# Side-chain preferences of a minibinder against an aminoglycoside acetyltransferase

The target is aminoglycoside N(6')-acetyltransferase type 1 from Flavobacteriaceae.

Target sequence: MDTIEYIKFNKAHFSEWRKMSLELFPGYATDHLERDLLQVIESDNQETFFAKDKEGIIGFINVSIRYDYVEGSNSSPVGYIEAIFIKPDYRKHGVARKLVDLGEQWVLEKGCTQMGSDTWASNKHARKFHLGLGFKEEDTLVHYIKNLKTDS

Starting binder sequence: HNIRIEAYITESPKYLSLIVAAFDKDEEDDGFLGQMSFRAPKDAEPGKQGYLSRDEMQALADKFNALN

The two are predicted to dock like this:
């Protein structure tokens, strides 16, 4: 496993980031993707950190500052994980923890003391991921089922 | 490929969220590779300010889920 370097995104990395994002999420509309990535670069309230080795970018995190309500927060604004990804071969090497640590430090530098995220309730893998990083689950949807009476 | 994509729309009192997650096909227990989240306020005008509408979110979710 090559040495992994962690850096803050800059415009020189845009083409590589776009390429990796399209490979990972091939259904994402190309013109929307480019606009979203450019907005991240130019916003004072968003930031991206990369993990890279000699082969190139192998993971990233995109974090933001949110002024709206975030479930479970007791302050405003709060940090938020907008996206995170680690290539399969680099899982379980501490990359996600390091990327999240960098995002958290950026959020702290912005004056926030909490960071939020979301996933869907049945996504047990994403839930395990968040719990392993120290997040607390604040909301789930309550689902109901009723057994209907049948005629005998 | 060795990557599986799943997409779901979640709903809270104030937001819809399209979440697109990637998993390693070869790893059943701990295959989560990451996700992207596209949130939209429920009171946002459809199609304004780059927010996805519910119909657009559903179309994307169907497209991503069909890749497997």
């Amino acid at each position: 496993m090559d040495t992994i370097e962690y850096i803050k995104f800059n415009k020189a990395h845009f083409s590589e980031w776009r390429k990796m994002s399209l490979e990972l999420f091939p259904g994402y509309a190309t013109d929307h993707l480019e606009r979203d990535l450019l907005q991240v670069i130019e916003s004072d309230n968003q930031e991206t950190f990369f993990a890279k080795d000699k082969e190139g970018i192998i993971g990233f995190i995109n974090v933001s500052i949110r002024y709206d309500y975030v479930e479970g927060s007791n302050s405003s604004p709060v940090g938020y994980i907008e996206a995170i990804f680690i290539k399969p071969d680099y899982r379980k090497h501490g990359v996600a923890r390091k990327l999240v640590d960098l995002g958290e430090q950026w959020v702290l530098e912005k004056g926030c003391t909490q960071m939020g995220s979301d996933t869907w309730a049945s996504n047990k893998h994403a839930r395990k991921f968040h719990l392993g990083l120290g997040f607390k689950e604040e909301d789930t949807l309550v689902h109901y089922i009723k057994n209907l009476k049948t005629d005998s | 490929h060795n990557i599986r994509i799943e997409a779901y729309i979640t709903e809270s009192p104030k937001y819809l969220s399209l979440i697109v997650a990637a998993f390693d096909k070869d790893e059943e227990d701990d295959g989560f590779l990451g996700q992207m989240s596209f949130r939209a306020p429920k009171d946002a005008e459809p199609g304004k300010q780059g927010y996805l509408s519910r119909d657009e979110m559903q179309a994307l979710a169907d497209k991503f889920n069909a890749l497997n």

All structures and binding effects described here are inferred by computation, not measured.

## The strands and the loop beside target H125

The mutant M36->I leaves predicted affinity essentially unchanged. In the binder's third strand, methionine rests against target F25, Y28 and A83. The shorter, branched isoleucine keeps F25 and A83 but no longer reaches Y28, which suggests that this contact is dispensable. The starting design remains the incumbent, the best design so far and the parent of each new mutant.

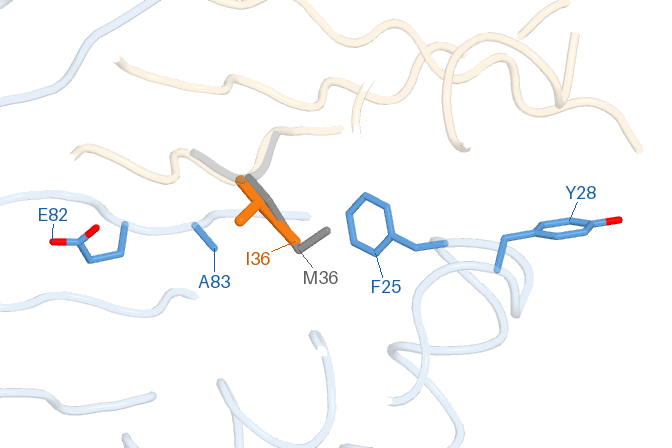
M36->I near target F25, Y28 and A83, with the old side chain gray, the new one orange and target residues blue. Each close-up shows one of several predicted models, with close polar atoms joined by dashes; only those that persist from model to model count as bonds in the text.

E6->D/V20->I/D24->Q is computed to be neutral. The conservative edits at binder positions 6 and 20 preserve packing against target W120 and F25, respectively. In the second strand, D24 only grazes target P88, whereas glutamine lies against it and hydrogen-bonds to target R91. Other contacts form and break with no apparent net benefit, and the edits are set aside.

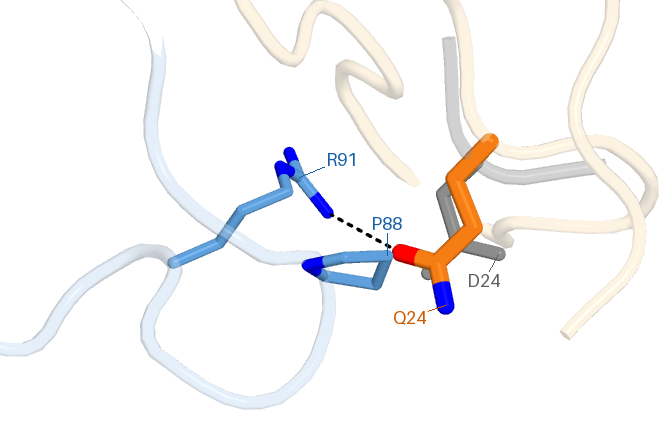
D24->Q beside target P88 and R91.

With V20->F/F32->L, predicted affinity stays level with the incumbent's. The larger side chain at binder position 20 still meets target F25. In the loop before the third strand, leucine covers target H125, A126 and F129 as phenylalanine does, and its backbone bonds to target R91. An aromatic ring therefore seems optional at position 32. Neither edit is kept.

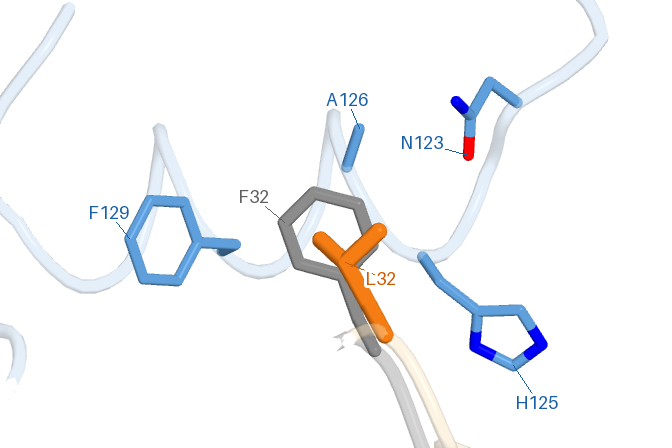
F32->L against target H125, A126 and F129.

Y8->R/I19->F makes no appreciable difference to predicted affinity. In the binder's first strand, arginine retains tyrosine's packing against target W120 and adds a hydrogen bond to target S122. On the second strand, phenylalanine touches target D118, T119 and W120, just as isoleucine does. Its extra bulk finds no new partner, and the incumbent stands.

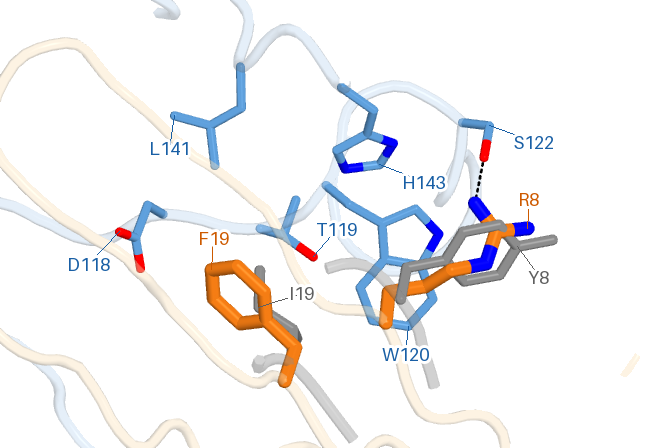
Y8->R/I19->F near target D118, T119, W120 and S122.

The computed effect of F32->Y is neutral. Tyrosine occupies the same helical patch of target H125, A126 and F129, but its hydroxyl gains no hydrogen bond. Elsewhere, binder Q35 and S37 lose bonds to target T119 and D118 without evident cost. Phenylalanine stays.

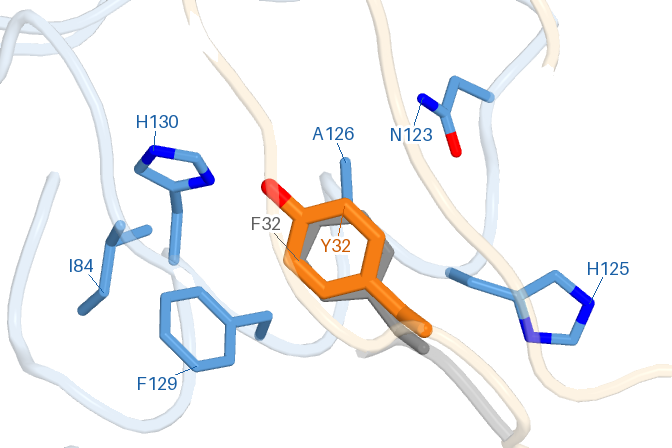
F32->Y among target I84, H125, A126 and F129.

For L33->Y, predicted affinity is about the same, so leucine is retained. This third-strand residue pairs its backbone with that of target I86, a bond that either side chain permits. Tyrosine keeps contact with target P88 and R91 but gives up F85, so the larger ring does not broaden the packing.

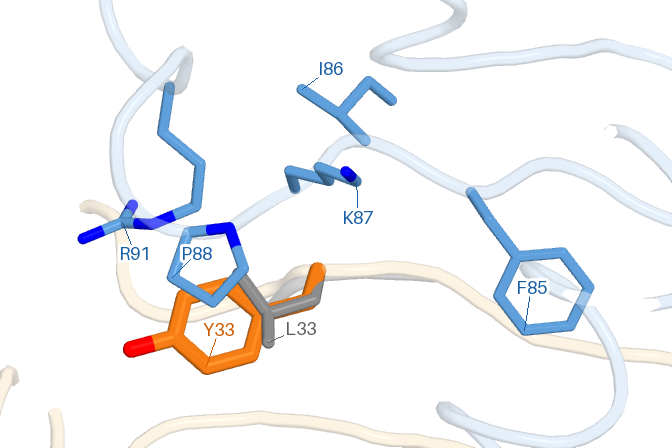
L33->Y beside target F85, I86, P88 and R91.

## Around target W120 and the neighboring helix

I5->H/A21->I is computed to be favorable and becomes the incumbent. In the binder's first strand, histidine keeps isoleucine's contact with target F25 and adds a hydrogen bond to the backbone of target L24, which a hydrocarbon side chain cannot make. In the second strand, A21 touches target W120, while the longer isoleucine reaches target N123 and A126. Either the polar bond or the extended packing could account for the gain, since neither edit is tested alone.

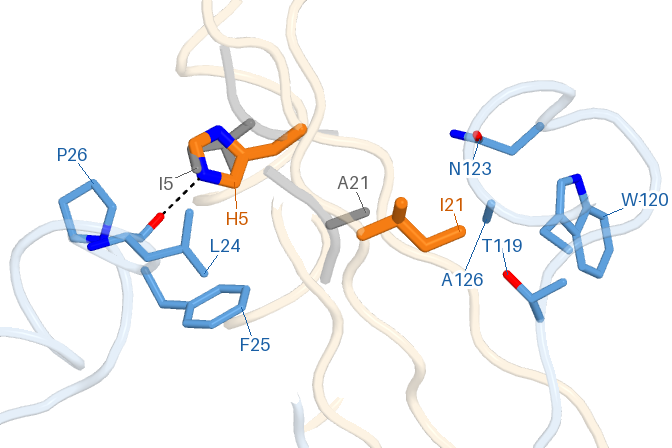
I5->H/A21->I with target L24, F25, W120, N123 and A126.

Predicted affinity is higher with Y8->K, and the edit is carried forward. Like tyrosine, lysine lies against target W120, and it also hydrogen-bonds to target S122. Nearby, binder E6 gains a bond to target S122, the backbone of binder I19 bonds to target W120, and binder F23 meets target N123. A slender, flexible side chain may let this region settle more closely. The direct contacts are not a full explanation, however, because arginine makes the same ones in the neutral Y8->R/I19->F.

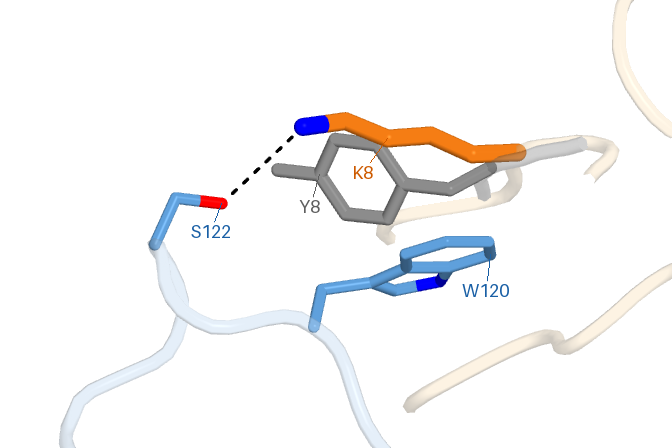
Y8->K beside target W120 and S122.

T10->V/D30->Y gives much lower predicted affinity and is rejected. Valine preserves threonine's first-strand contact with target W120. In the binder's loop, D30 forms a salt bridge with target K92 and backbone bonds to target R91 and H125. Tyrosine lies along target K124, H125 and K128 but forfeits the salt bridge and the R91 bond. Removing an acid from such basic surroundings is a plausible cause, although binder E6 and K8 also lose hydrogen bonds.

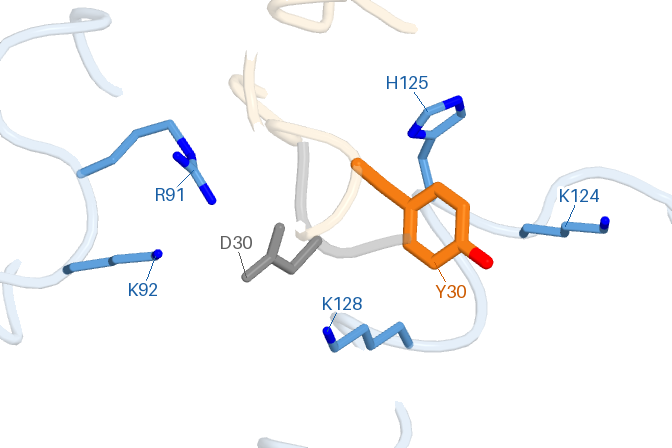
D30->Y among target R91, K92, K124, H125 and K128.

## The binder's helix and third strand

K8->E/F64->V is computed to be neutral, leaving the incumbent in place. Glutamate still rests on target W120 but drops the bond to target S122, so a positive charge at binder position 8 appears unnecessary in this combination. In the binder's helix, valine keeps phenylalanine's contact with target F25 and loses the one with G27.

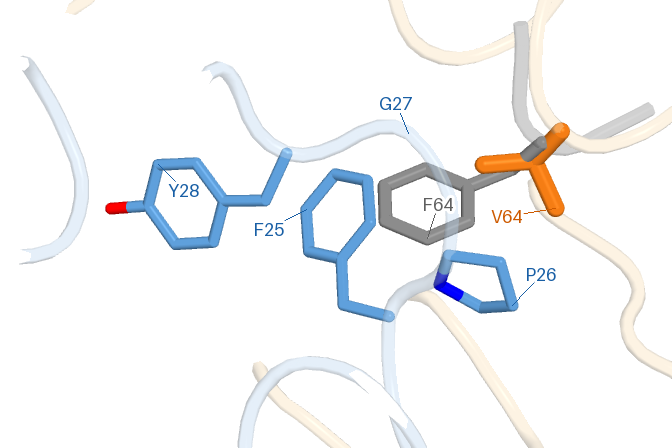
F64->V near target F25, P26, G27 and Y28.

F32->D/F64->L/L67->V is computed to be strongly unfavorable and is discarded. No reliable bound arrangement emerges, so the new contacts are unknown. In the incumbent, F32 sits against target I84, H125, A126 and F129, while F64 and L67 cover target F25, P26 and G27. A carboxylate is costly to strip of water and would suit the largely nonpolar site of F32 poorly, though the two helix edits may contribute.

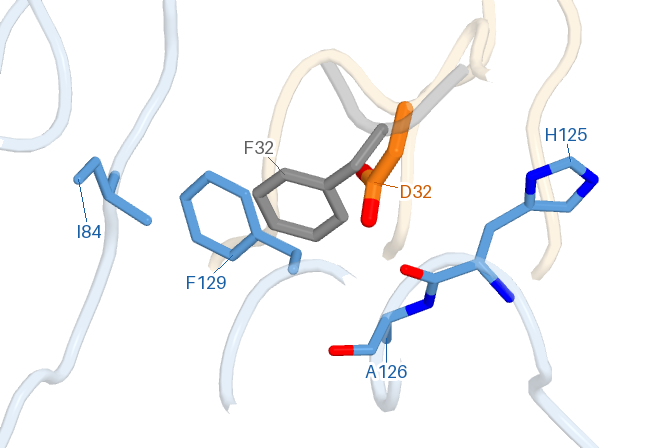
F32->D with target I84, H125, A126 and F129.

Predicted affinity holds steady with F38->I, which is not adopted. Isoleucine meets target Y28 from the third strand as phenylalanine does, suggesting that nonpolar contact suffices without a second ring. Binder E6 and K8 both lose their bonds to target S122, a further sign that these count for little.

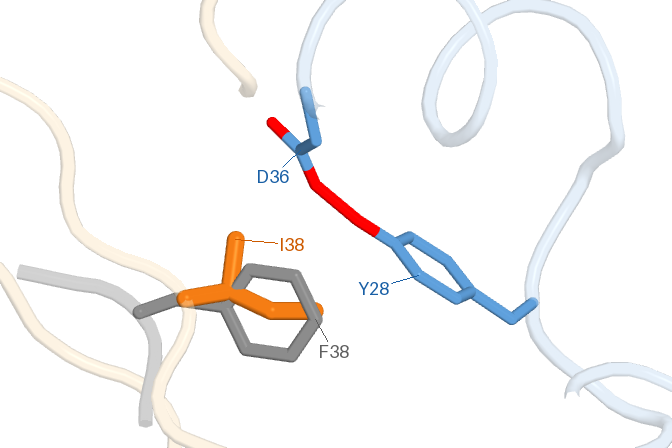
F38->I near target Y28 and D36.

E6->Q/Q35->F/F64->V roughly matches the incumbent in predicted affinity and does not replace it. Binder Q35 hydrogen-bonds to target S117, T119 and the D118 backbone. Phenylalanine trades these bonds for packing against target I81, I84 and H130, while keeping the backbone pairing with I84. Binder position 6 loses its bonds to target S122 and N123, position 64 loses target G27, and the binder shifts on the target. The new packing may offset the lost polar contacts.

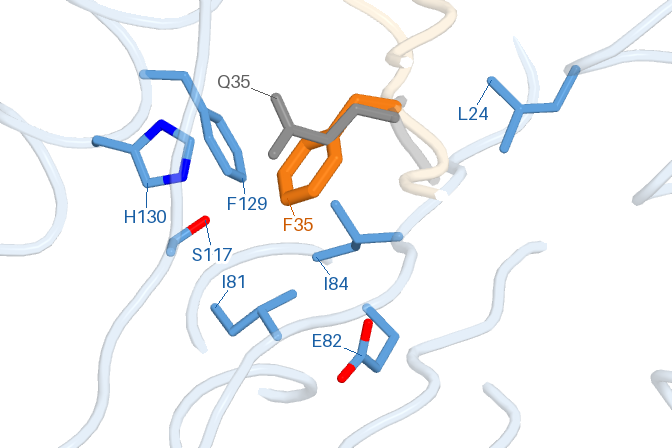
Q35->F among target I81, I84, S117 and H130.

S37->T has no clear effect on predicted affinity. Both residues pair the third strand with the backbone of target E82. Threonine adds packing and another hydrogen bond to that same residue, but the shared main-chain pairing may be what matters. Serine is retained.

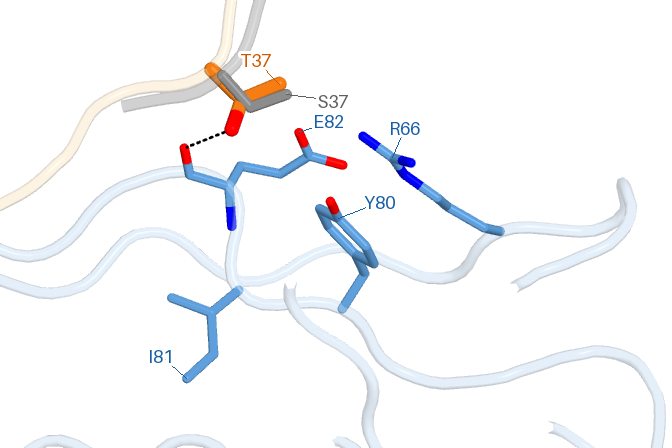
S37->T near target R66, Y80, I81 and E82.

For Q35->Y/M36->A/R39->E, predicted affinity is far lower, and the incumbent is unchanged. All three edits lie in the third strand. Tyrosine bonds to target S117 and H130 but lacks glutamine's bonds to target D118 and T119. Alanine keeps target F25 while losing Y28 and A83. Reversing the charge at binder position 39 exchanges a salt bridge with target D68 for one with R66, and puts an acid near target D118. Because another aromatic residue is tolerated at position 35, lost packing at 36 or repulsion at 39 seems the likelier cause, but the effects cannot be separated.

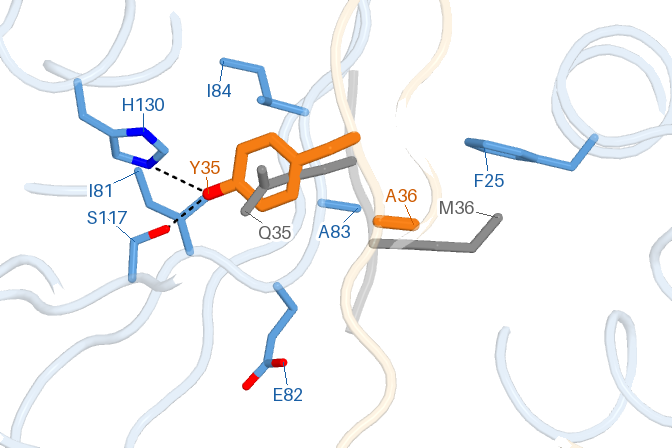
Q35->Y/M36->A with target F25, A83, I84, S117 and H130.

## The target loops around P88 and F25

H1->Y/G31->Q/G50->H is computed to be highly unfavorable and is dropped. At the binder's N-terminus, tyrosine preserves histidine's contacts with target P88 and D89. Loop residue G31 bonds through its backbone to target H125, whereas glutamine engages target R91 instead. Binder position 50, in another loop, goes from marginal contact to nothing stable. These contacts hardly explain so large a loss; one possibility is that either glycine allows a backbone shape that larger residues resist.

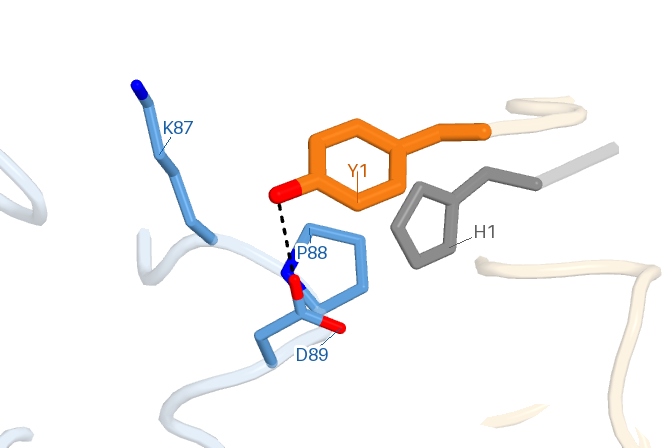
H1->Y near target K87, P88 and D89, with the old binder superimposed on the new pose.

E28->D/F38->L/F64->I has higher predicted affinity and becomes the incumbent. In the binder's loop, the backbone bond of position 28 moves from target K124 to H125, with the negative charge preserved. Leucine at binder position 38 keeps target Y28 and adds F25, while isoleucine at 64 keeps target F25 and releases G27. Two aliphatic side chains may fit around the F25 ring better than two rigid phenylalanines, but the gain belongs to the three edits together.

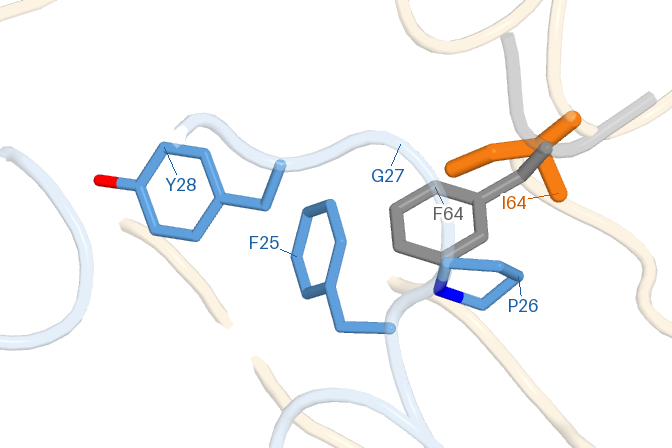
F64->I near target F25, P26, G27 and Y28.

With A22->I/G31->Y, predicted affinity is much lower, and neither edit is kept. Second-strand A22 scarcely reaches target L24, whereas isoleucine contacts both L24 and F85. Tyrosine engages target R91 and K92 but loses glycine's backbone bond to target H125, and binder H5 and E6 lose hydrogen bonds too. Both mutants that replace G31 lose its H125 bond and fare poorly, which suggests that the loop needs glycine, although neither isolates that edit.

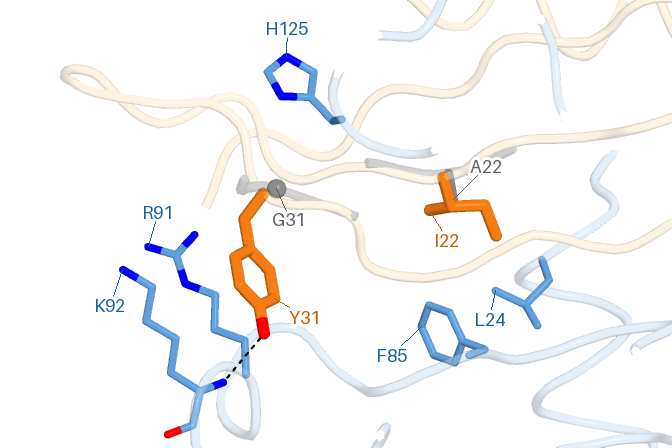
A22->I/G31->Y with target L24, F85, R91, K92 and H125.

The computed effect of I21->E/F23->S/L33->A is strongly unfavorable, so the incumbent stands. Glutamate keeps target W120 and N123 but loses A126, placing a charge where isoleucine offers a nonpolar surface. Serine, also in the second strand, still touches target H125 with a much smaller side chain. Alanine preserves the backbone pairing with target I86 but gives up leucine's packing against F85, P88 and R91. The combined loss of hydrophobic surface probably explains the result.

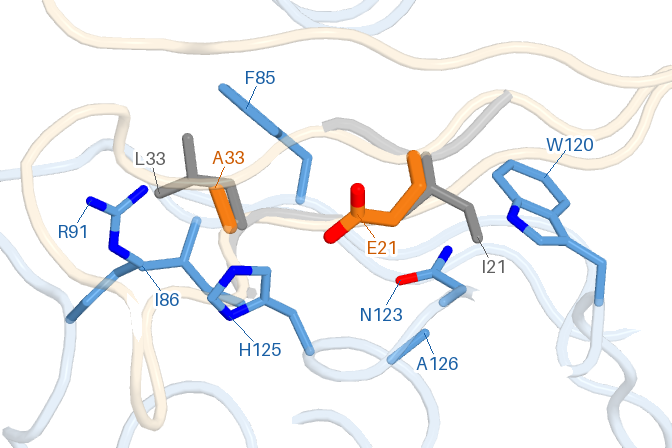
I21->E/L33->A with target F85, I86, R91, W120, N123 and A126.

## The interface as a whole

The best design overall carries I5->H/Y8->K/A21->I/E28->D/F38->L/F64->I, and its predicted affinity is much higher than that of the starting design. Its interface is modelled with confidence.

Final binder sequence: HNIRHEAKITESPKYLSLIVIAFDKDEDDDGFLGQMSLRAPKDAEPGKQGYLSRDEMQALADKINALN

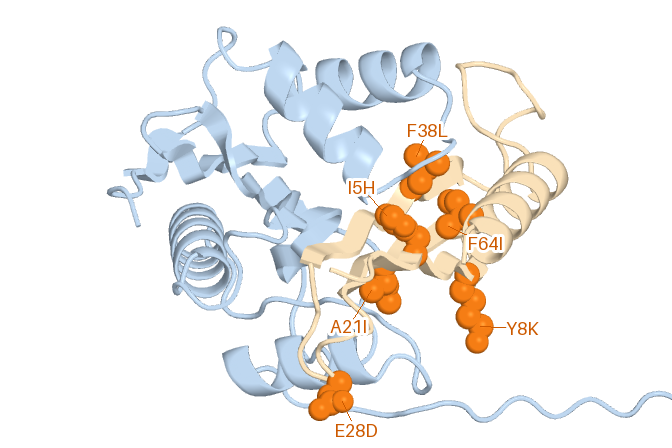
The whole final complex, with the target pale blue, the binder pale orange and side chains that differ from the start as orange spheres.

The predictions favor a binder strand whose positions 33, 35 and 37 pair with the backbone of target I86, I84 and E82. Its side chains have some freedom: leucine or tyrosine serves at 33, serine or threonine at 37, and methionine or isoleucine at 36. Around target F25 and Y28, the preferred surface is nonpolar, with binder L38 and I64 among its contributors and H5 bonding to the target backbone nearby. Near target W120, the predictions favor lysine over tyrosine at binder position 8, the only gain traced to a single edit, alongside a hydrophobic I21 that reaches target A126.

In the binder's loop, the favored pattern is an acid at 30 facing target K92, glycine at 31, and a sizeable hydrophobic residue at 32 against target F129. The changes to avoid, each inferred from mutants with several edits, are replacing D30 or G31, placing an acid at 21, 32 or 39, and cutting back the hydrophobic side chains at 23, 33 or 36 to serine or alanine.